Mutations in a nanobody designed against an actinomycete nucleoside deaminase

The nanobody covered a mostly helical surface of its target, a nucleoside deaminase from Actinomycetes. One helix near each end of the target chain contributed to this patch, where nonpolar side chains and a histidine lay beside several glutamates.

Target sequence: MEFKVGQIFATDEEKLQVAIAEAHLGLAEGGIPIGAALFDDQGRLLGSGRNRRVQDGDASMHGETSAFRNAGRQRSYRKVTLATSLSPCWYCSGLIRQFGIGRVIVGDDKNFMGGQDWVAEHGAEVHVLNDPGLIEIMGEFIDANHELWFEDIGKD

Starting nanobody sequence: QVQLVESGGGLVQAGGSLRLSCTASGRTSGIKVMAWFRQAPGKERDRVSAIFWIVGVAWYHDSVKGRFTISRDNAKNTVYLQMNSLKPEDTAVYYCAAPERLKAVKEENYAYWGQGTQVTVSS

Predicted structure:
Amino acid sequence: MEFKVGQIFATDEEKLQVAIAEAHLGLAEGGIPIGAALFDDQGRLLGSGRNRRVQDGDASMHGETSAFRNAGRQRSYRKVTLATSLSPCWYCSGLIRQFGIGRVIVGDDKNFMGGQDWVAEHGAEVHVLNDPGLIEIMGEFIDANHELWFEDIGKD
Amino acid sequence: QVQLVESGGGLVQAGGSLRLSCTASGRTSGIKVMAWFRQAPGKERDRVSAIFWIVGVAWYHDSVKGRFTISRDNAKNTVYLQMNSLKPEDTAVYYCAAPERLKAVKEENYAYWGQGTQVTVSS
């Protein structure tokens, strides 16, 4: 499973596969399995990333912020789609709101629900897919890594 | 209980290739990731590569990235490690392993291990 910047993804399910791949790479690295990707209005992959709390010692690098950084500077985000493997937390929902990211694809809102309703109320189109595979591995990660997970969501 | 059996090791000249196989048997339905470790003489055992069974996402240690390819054949419950452009420093016993839980980095989290297969790369 291999993805390249500039590759075109036609469906929300296909776009989510990039976030899924990033989440699994995070897990393989010993990190939190949360991945994300940004796409332009033609479905072109702009950049992808994954949570870097463990790998880089950087609590500010969530899946969404990592993908945002890796996509590089865009002049506008209003027609951008963000795919994320897990419902965006309040911090990342603020990123979505600040730049007016137009569409958000959510892979899992069962293990965690953050600010997706807030961003939807303020102009973002939110499409929740609830991928069974993502729900399963995130649930298993949380069960096995309770303290690390609580640290990342500020409930330590 | 899960049994893992490696094969495909041997002696090869630098620059050459080998393909390792690891076949899983027993109660394999719970296995979600398979990994290759290696241990050189006098060294600790290090993880070389891993693959997630269902999605096929692969991870590689930086020392082997671009040279080694991990793959799976779900029908045969088998994982392969294709090793190209081999170097003398790749000489090690290679182990196939699987964790019981989704903690797939440290060797202590791996519950099931093969017997190991020797790879020797001569200069």

Residues are numbered sequentially along each chain, not by an antibody scheme. In the starting design, the binder's second complementarity-determining region (CDR2) lay against the helix containing target His24 and Ala28. CDR3 reached both helices, and binder Lys32 in CDR1 formed salt bridges with target Glu136 and Glu140. All structures and binding effects described here were predicted by computation, not measured. Each design was made by mutating the best design so far.

Design 1. The p.Gly56Ala variant was predicted to bind less avidly than the starting design. Binder Gly56 in CDR2 only grazed target Met1, whereas alanine formed a hydrogen bond with it, backbone to backbone. That gain did not explain the decline; the loop may have needed the conformational freedom of glycine, which was retained.

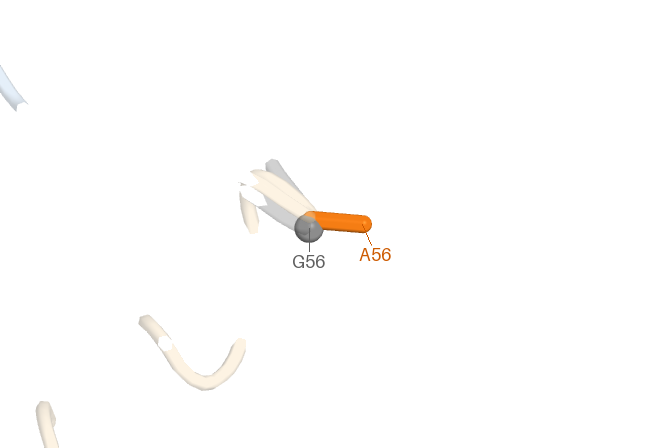
Close-up of p.Gly56Ala, with the old residue gray and the new one orange; target residues, blue in close-ups, are too distant to be drawn here. Here and below, any dashes link polar atoms that lie close in one sampled model; a bond that most other predictions lack is treated as absent in the text.

Design 2. The computed effect of p.Val105Trp on binding was roughly neutral. At this CDR3 position, both valine and tryptophan rested against target Glu29 and Gly30. The site appeared to have room for the large indole ring but offered it no new partner, and the mutation was not kept.

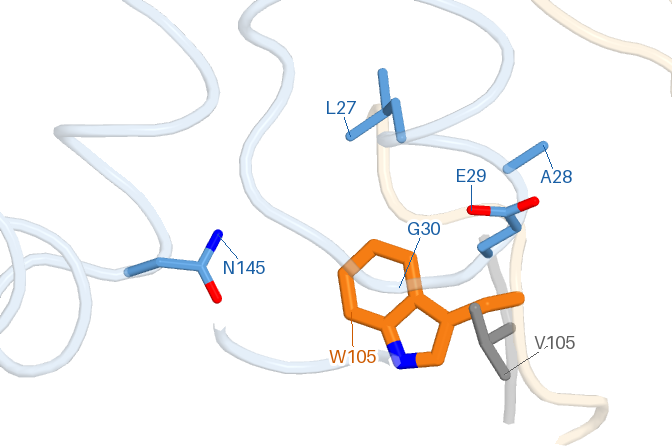
The p.Val105Trp site with target Leu27, Ala28, Glu29, Gly30 and Asn145.

Design 3. The p.Val57Arg mutation greatly weakened predicted binding and was discarded. Binder Val57 in CDR2 had nestled against target Ala21, His24 and Leu25, and the variant could not be placed reliably on the target. A long, charged side chain probably suited this largely nonpolar patch poorly.

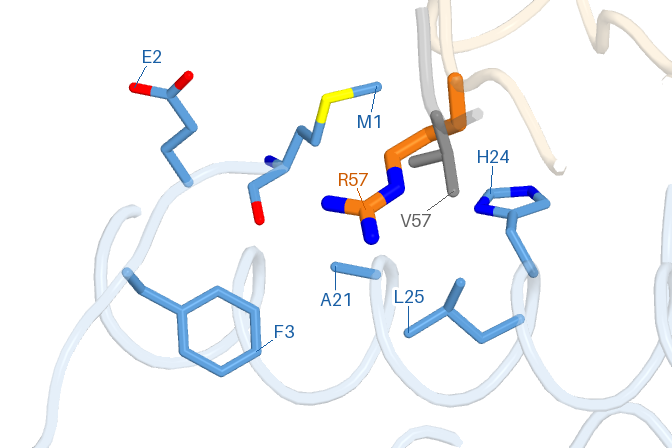
The p.Val57Arg site with nearby target residues, including Ala21, His24 and Leu25.

Design 4. With p.Val57Thr and p.Arg101Ile together, modelled recognition of the target was far poorer, and neither was kept. Beforehand, binder Val57 lay on target Ala21, His24 and Leu25, while binder Arg101 in CDR3 only brushed target Ala144. The variant had no dependable binding orientation. Threonine resembles valine in shape but carries a hydroxyl that may have been costly to bury, although the CDR3 mutation could also have been responsible.

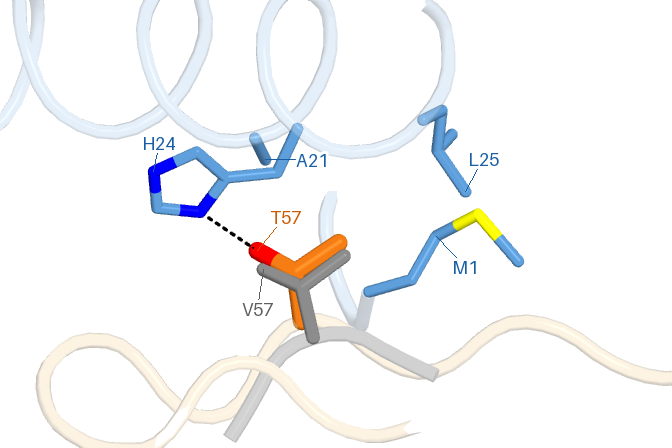
The p.Val57Thr site with target Met1, Ala21, His24 and Leu25.

Design 5. After p.Lys32Phe and p.Ala58Gly, expected affinity stood far below that of the starting design, which remained the best. The new contacts could not be established. Phenylalanine lacks the charge that had paired binder Lys32 with target Glu136 and Glu140. Binder Ala58 had made only marginal contact with target Leu25, but glycine there might have loosened CDR2. The two effects were not separated.

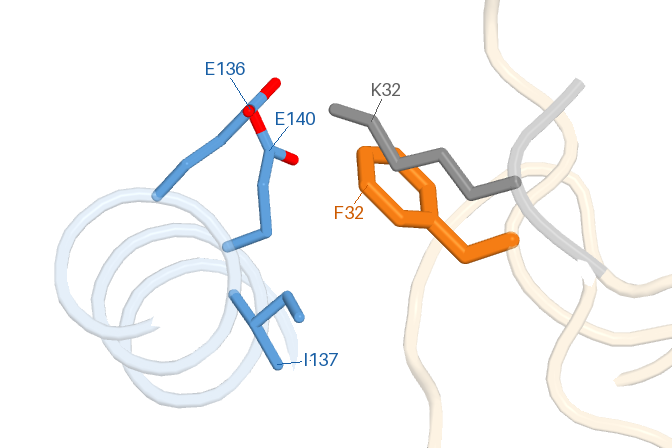
The p.Lys32Phe site with target Glu136, Ile137 and Glu140.

Design 6. The p.Lys103Met variant was predicted to bind more avidly than the starting design and became the best design so far. In CDR3, lysine had leaned on target Ala144; methionine instead lay against target Leu27 and Phe141 and made a backbone hydrogen bond to target Glu140. A flexible, uncharged side chain plausibly fitted this hydrophobic spot between the helices better. Binder Leu102 also shifted, exchanging target Leu27 for Glu136 and gaining its own backbone hydrogen bond to Glu140. Binder Lys32 lost its salt bridge to target Glu140, and binder Val105 lost contact with target Glu29.

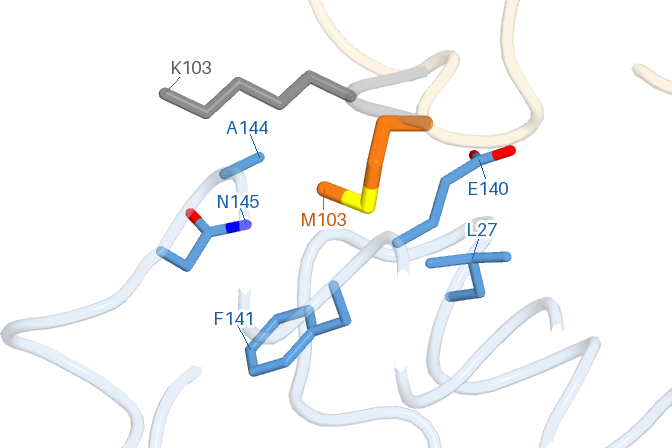
The p.Lys103Met site with target Leu27, Glu140, Phe141, Ala144 and Asn145.

Design 7. For p.Trp59Tyr, the computed effect on binding was essentially null. Tryptophan at this CDR2 position covered target Ala28, and tyrosine reached both Ala28 and Glu29. Either aromatic ring seemed adequate, and tryptophan stayed.

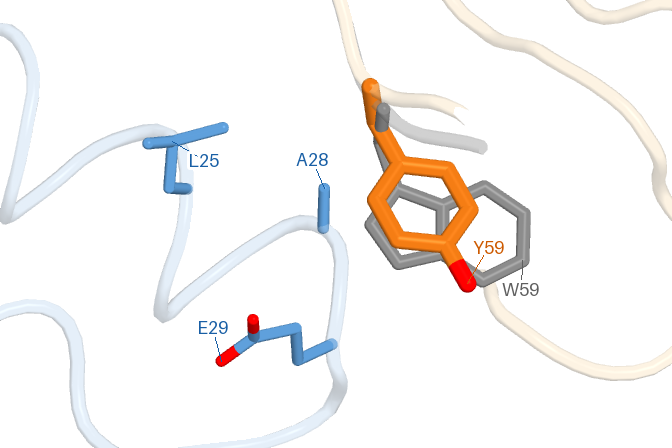
The p.Trp59Tyr site with target Leu25, Ala28 and Glu29.

Design 8. Combining p.Phe52Met with p.Met103Arg sharply weakened predicted binding, and the pair was dropped. Binder Phe52 in CDR2 had covered target His24, Leu27 and Ala28, and binder Met103 had engaged target Leu27, Glu140 and Phe141. No trustworthy complex emerged for the variant. Loss of the ring, a new charge near hydrophobic residues, or both may have disrupted packing around target Leu27.

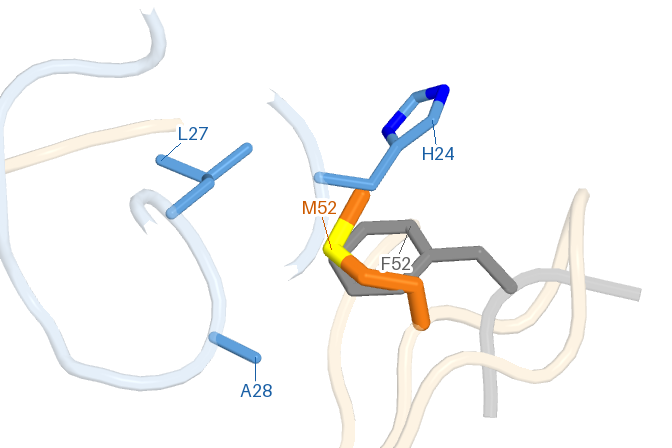
The p.Phe52Met site with target His24, Leu27 and Ala28.

Design 9. In the p.Leu102Ile variant, modelled recognition of the target was about unchanged. Isoleucine preserved the contacts with target Ile137 and Glu140, including the backbone hydrogen bond, and touched target Leu27 in place of Glu136. The exchange between these nonpolar isomers appeared even, and leucine was retained.

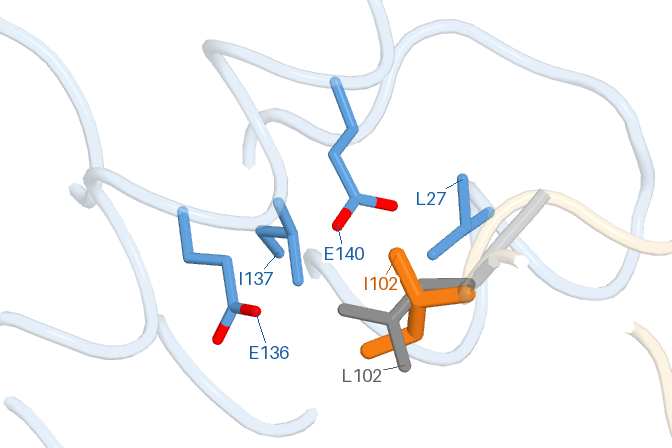
The p.Leu102Ile site with target Leu27, Glu136, Ile137 and Glu140.

Design 10. After p.Lys32His and p.Leu102Ala, predicted affinity fell far below that of the best design so far, and neither was kept. Binder Lys32 had paired with target Glu136, and binder Leu102 had rested on target Glu136, Ile137 and Glu140; the variant's placement was uncertain. Histidine is mostly uncharged at neutral pH and alanine offers little packing surface, so either mutation could have loosened the hold on this helix.

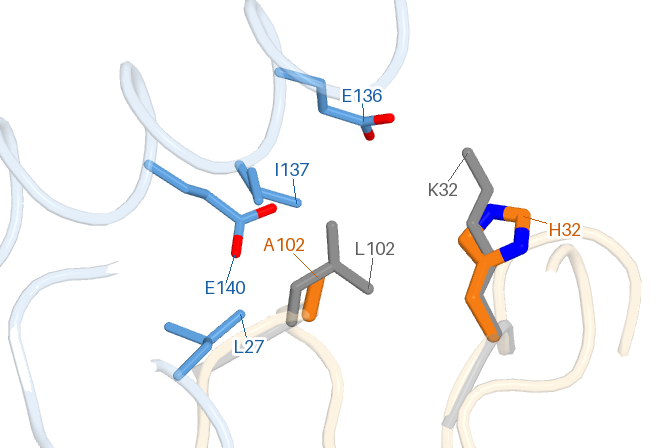
The p.Leu102Ala and p.Lys32His variant laid onto the earlier design's pose, with target Leu27, Glu136, Ile137 and Glu140.

Design 11. The p.Phe52His variant was expected to bind far less avidly than the best design so far and was set aside. The contacts of phenylalanine with target His24, Leu27 and Ala28 gave way to an ill-defined complex. Histidine is aromatic but smaller and more polar, suggesting that a ring alone was insufficient.

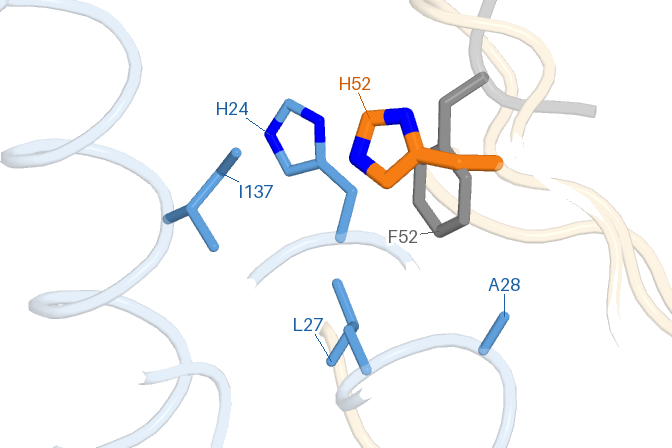
The p.Phe52His site with target His24, Leu27, Ala28 and Ile137.

Design 12. The computed effect of p.Phe52Gln on binding was strongly unfavorable, and phenylalanine again stayed. With a polar amide replacing the ring that had covered target His24, Leu27 and Ala28, no reliable arrangement was found. Together with design 11, this pointed to a need for hydrophobic bulk at this position.

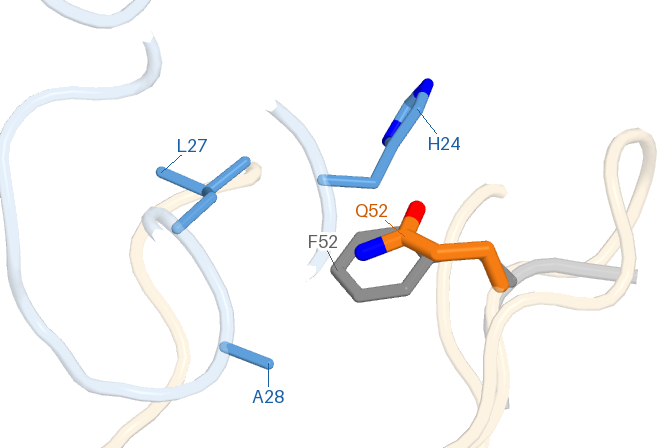
The p.Phe52Gln site with target His24, Leu27 and Ala28.

Design 13. The p.Asn109Asp mutation strengthened predicted binding and was carried forward with p.Lys103Met. Neither asparagine nor aspartate at this CDR3 position touched the target consistently, although binder Met103 gained contact with target Gly30. The added negative charge may have adjusted the loop's shape, but the contacts did not establish a cause.

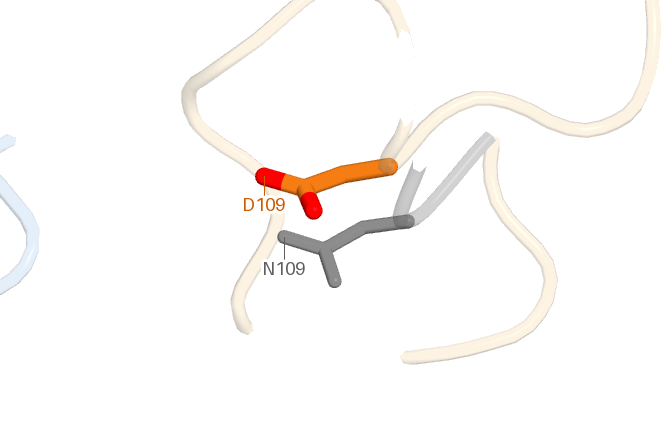
The p.Asn109Asp site, with no target residue near enough to be drawn.

Design 14. With p.Arg101Lys and p.Leu102Val, modelled recognition remained comparable to that of the best design so far, and the pair was not adopted. Binder Arg101 had by now settled against target Glu140, whereas lysine made no lasting contact. Valine touched target Leu27 but gave up leucine's packing against target Glu136 and Ile137 and its backbone hydrogen bond to Glu140. Both mutations were chemically conservative, though the contacts left unclear why these losses mattered so little.

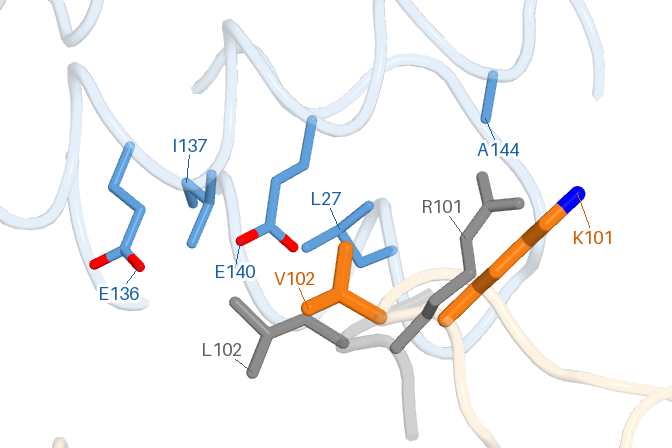
The p.Leu102Val and p.Arg101Lys sites with target Leu27, Glu136, Ile137, Glu140 and Ala144.

Design 15. After p.Ile54Asp and p.Leu102Phe, predicted affinity stood above that of the best design so far, and both were kept. Binder position 54 in CDR2 had no persistent target contact before or after. Phenylalanine preserved leucine's contacts with target Glu136 and Ile137 and the backbone hydrogen bond to Glu140, and added packing against Glu140. Binder Arg101 gained contact with target Ala144, while binder Lys32 lost its salt bridge to target Glu136. The ring may have covered the helix more fully, but an indirect contribution from the aspartate could not be excluded.

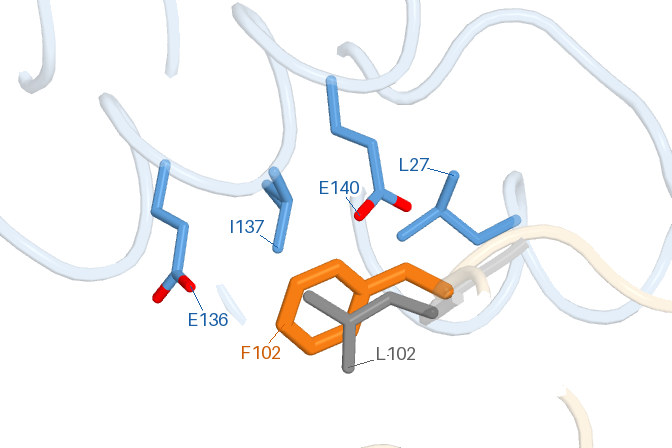
The p.Leu102Phe site with target Leu27, Glu136, Ile137 and Glu140.

The best design overall was design 15, which carried p.Ile54Asp, p.Leu102Phe, p.Lys103Met and p.Asn109Asp. It was predicted to bind far better than the starting nanobody, and its interface was modelled with confidence.

Final nanobody sequence: QVQLVESGGGLVQAGGSLRLSCTASGRTSGIKVMAWFRQAPGKERDRVSAIFWDVGVAWYHDSVKGRFTISRDNAKNTVYLQMNSLKPEDTAVYYCAAPERFMAVKEEDYAYWGQGTQVTVSS

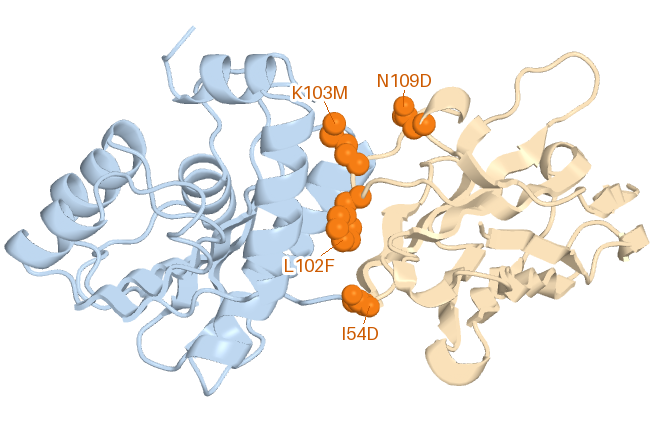
The whole final complex, with the target pale blue, the binder pale orange and the side chains that differ from the start as orange spheres.

Overall, the predictions favored a binder that laid hydrophobic side chains across both target helices. In CDR2, they favored the large nonpolar ring of Phe52 over target His24, Leu27 and Ala28, and the compact Val57 against target Ala21, His24 and Leu25. In CDR3, they favored flexible, uncharged Met103 against target Leu27 and Phe141, next to a hydrophobic residue at binder position 102. Leucine, isoleucine and valine appeared there in comparable designs, and phenylalanine in the best. Binder Lys32 supplied a positive charge for the target's glutamates, pairing with Glu140 in the final complex, although it was never mutated alone.

Binder positions 59 and 105 tolerated the aromatic replacements tried, and the aspartates carried forward, at 54 and 109, made no steady target contact. The predictions argued against polar residues at binder position 52, arginine at 57 and alanine at 56. Less directly, through paired mutations, they also cautioned against removing the charge at 32, placing threonine at 57, shrinking 102 to alanine or restoring a positive charge at 103.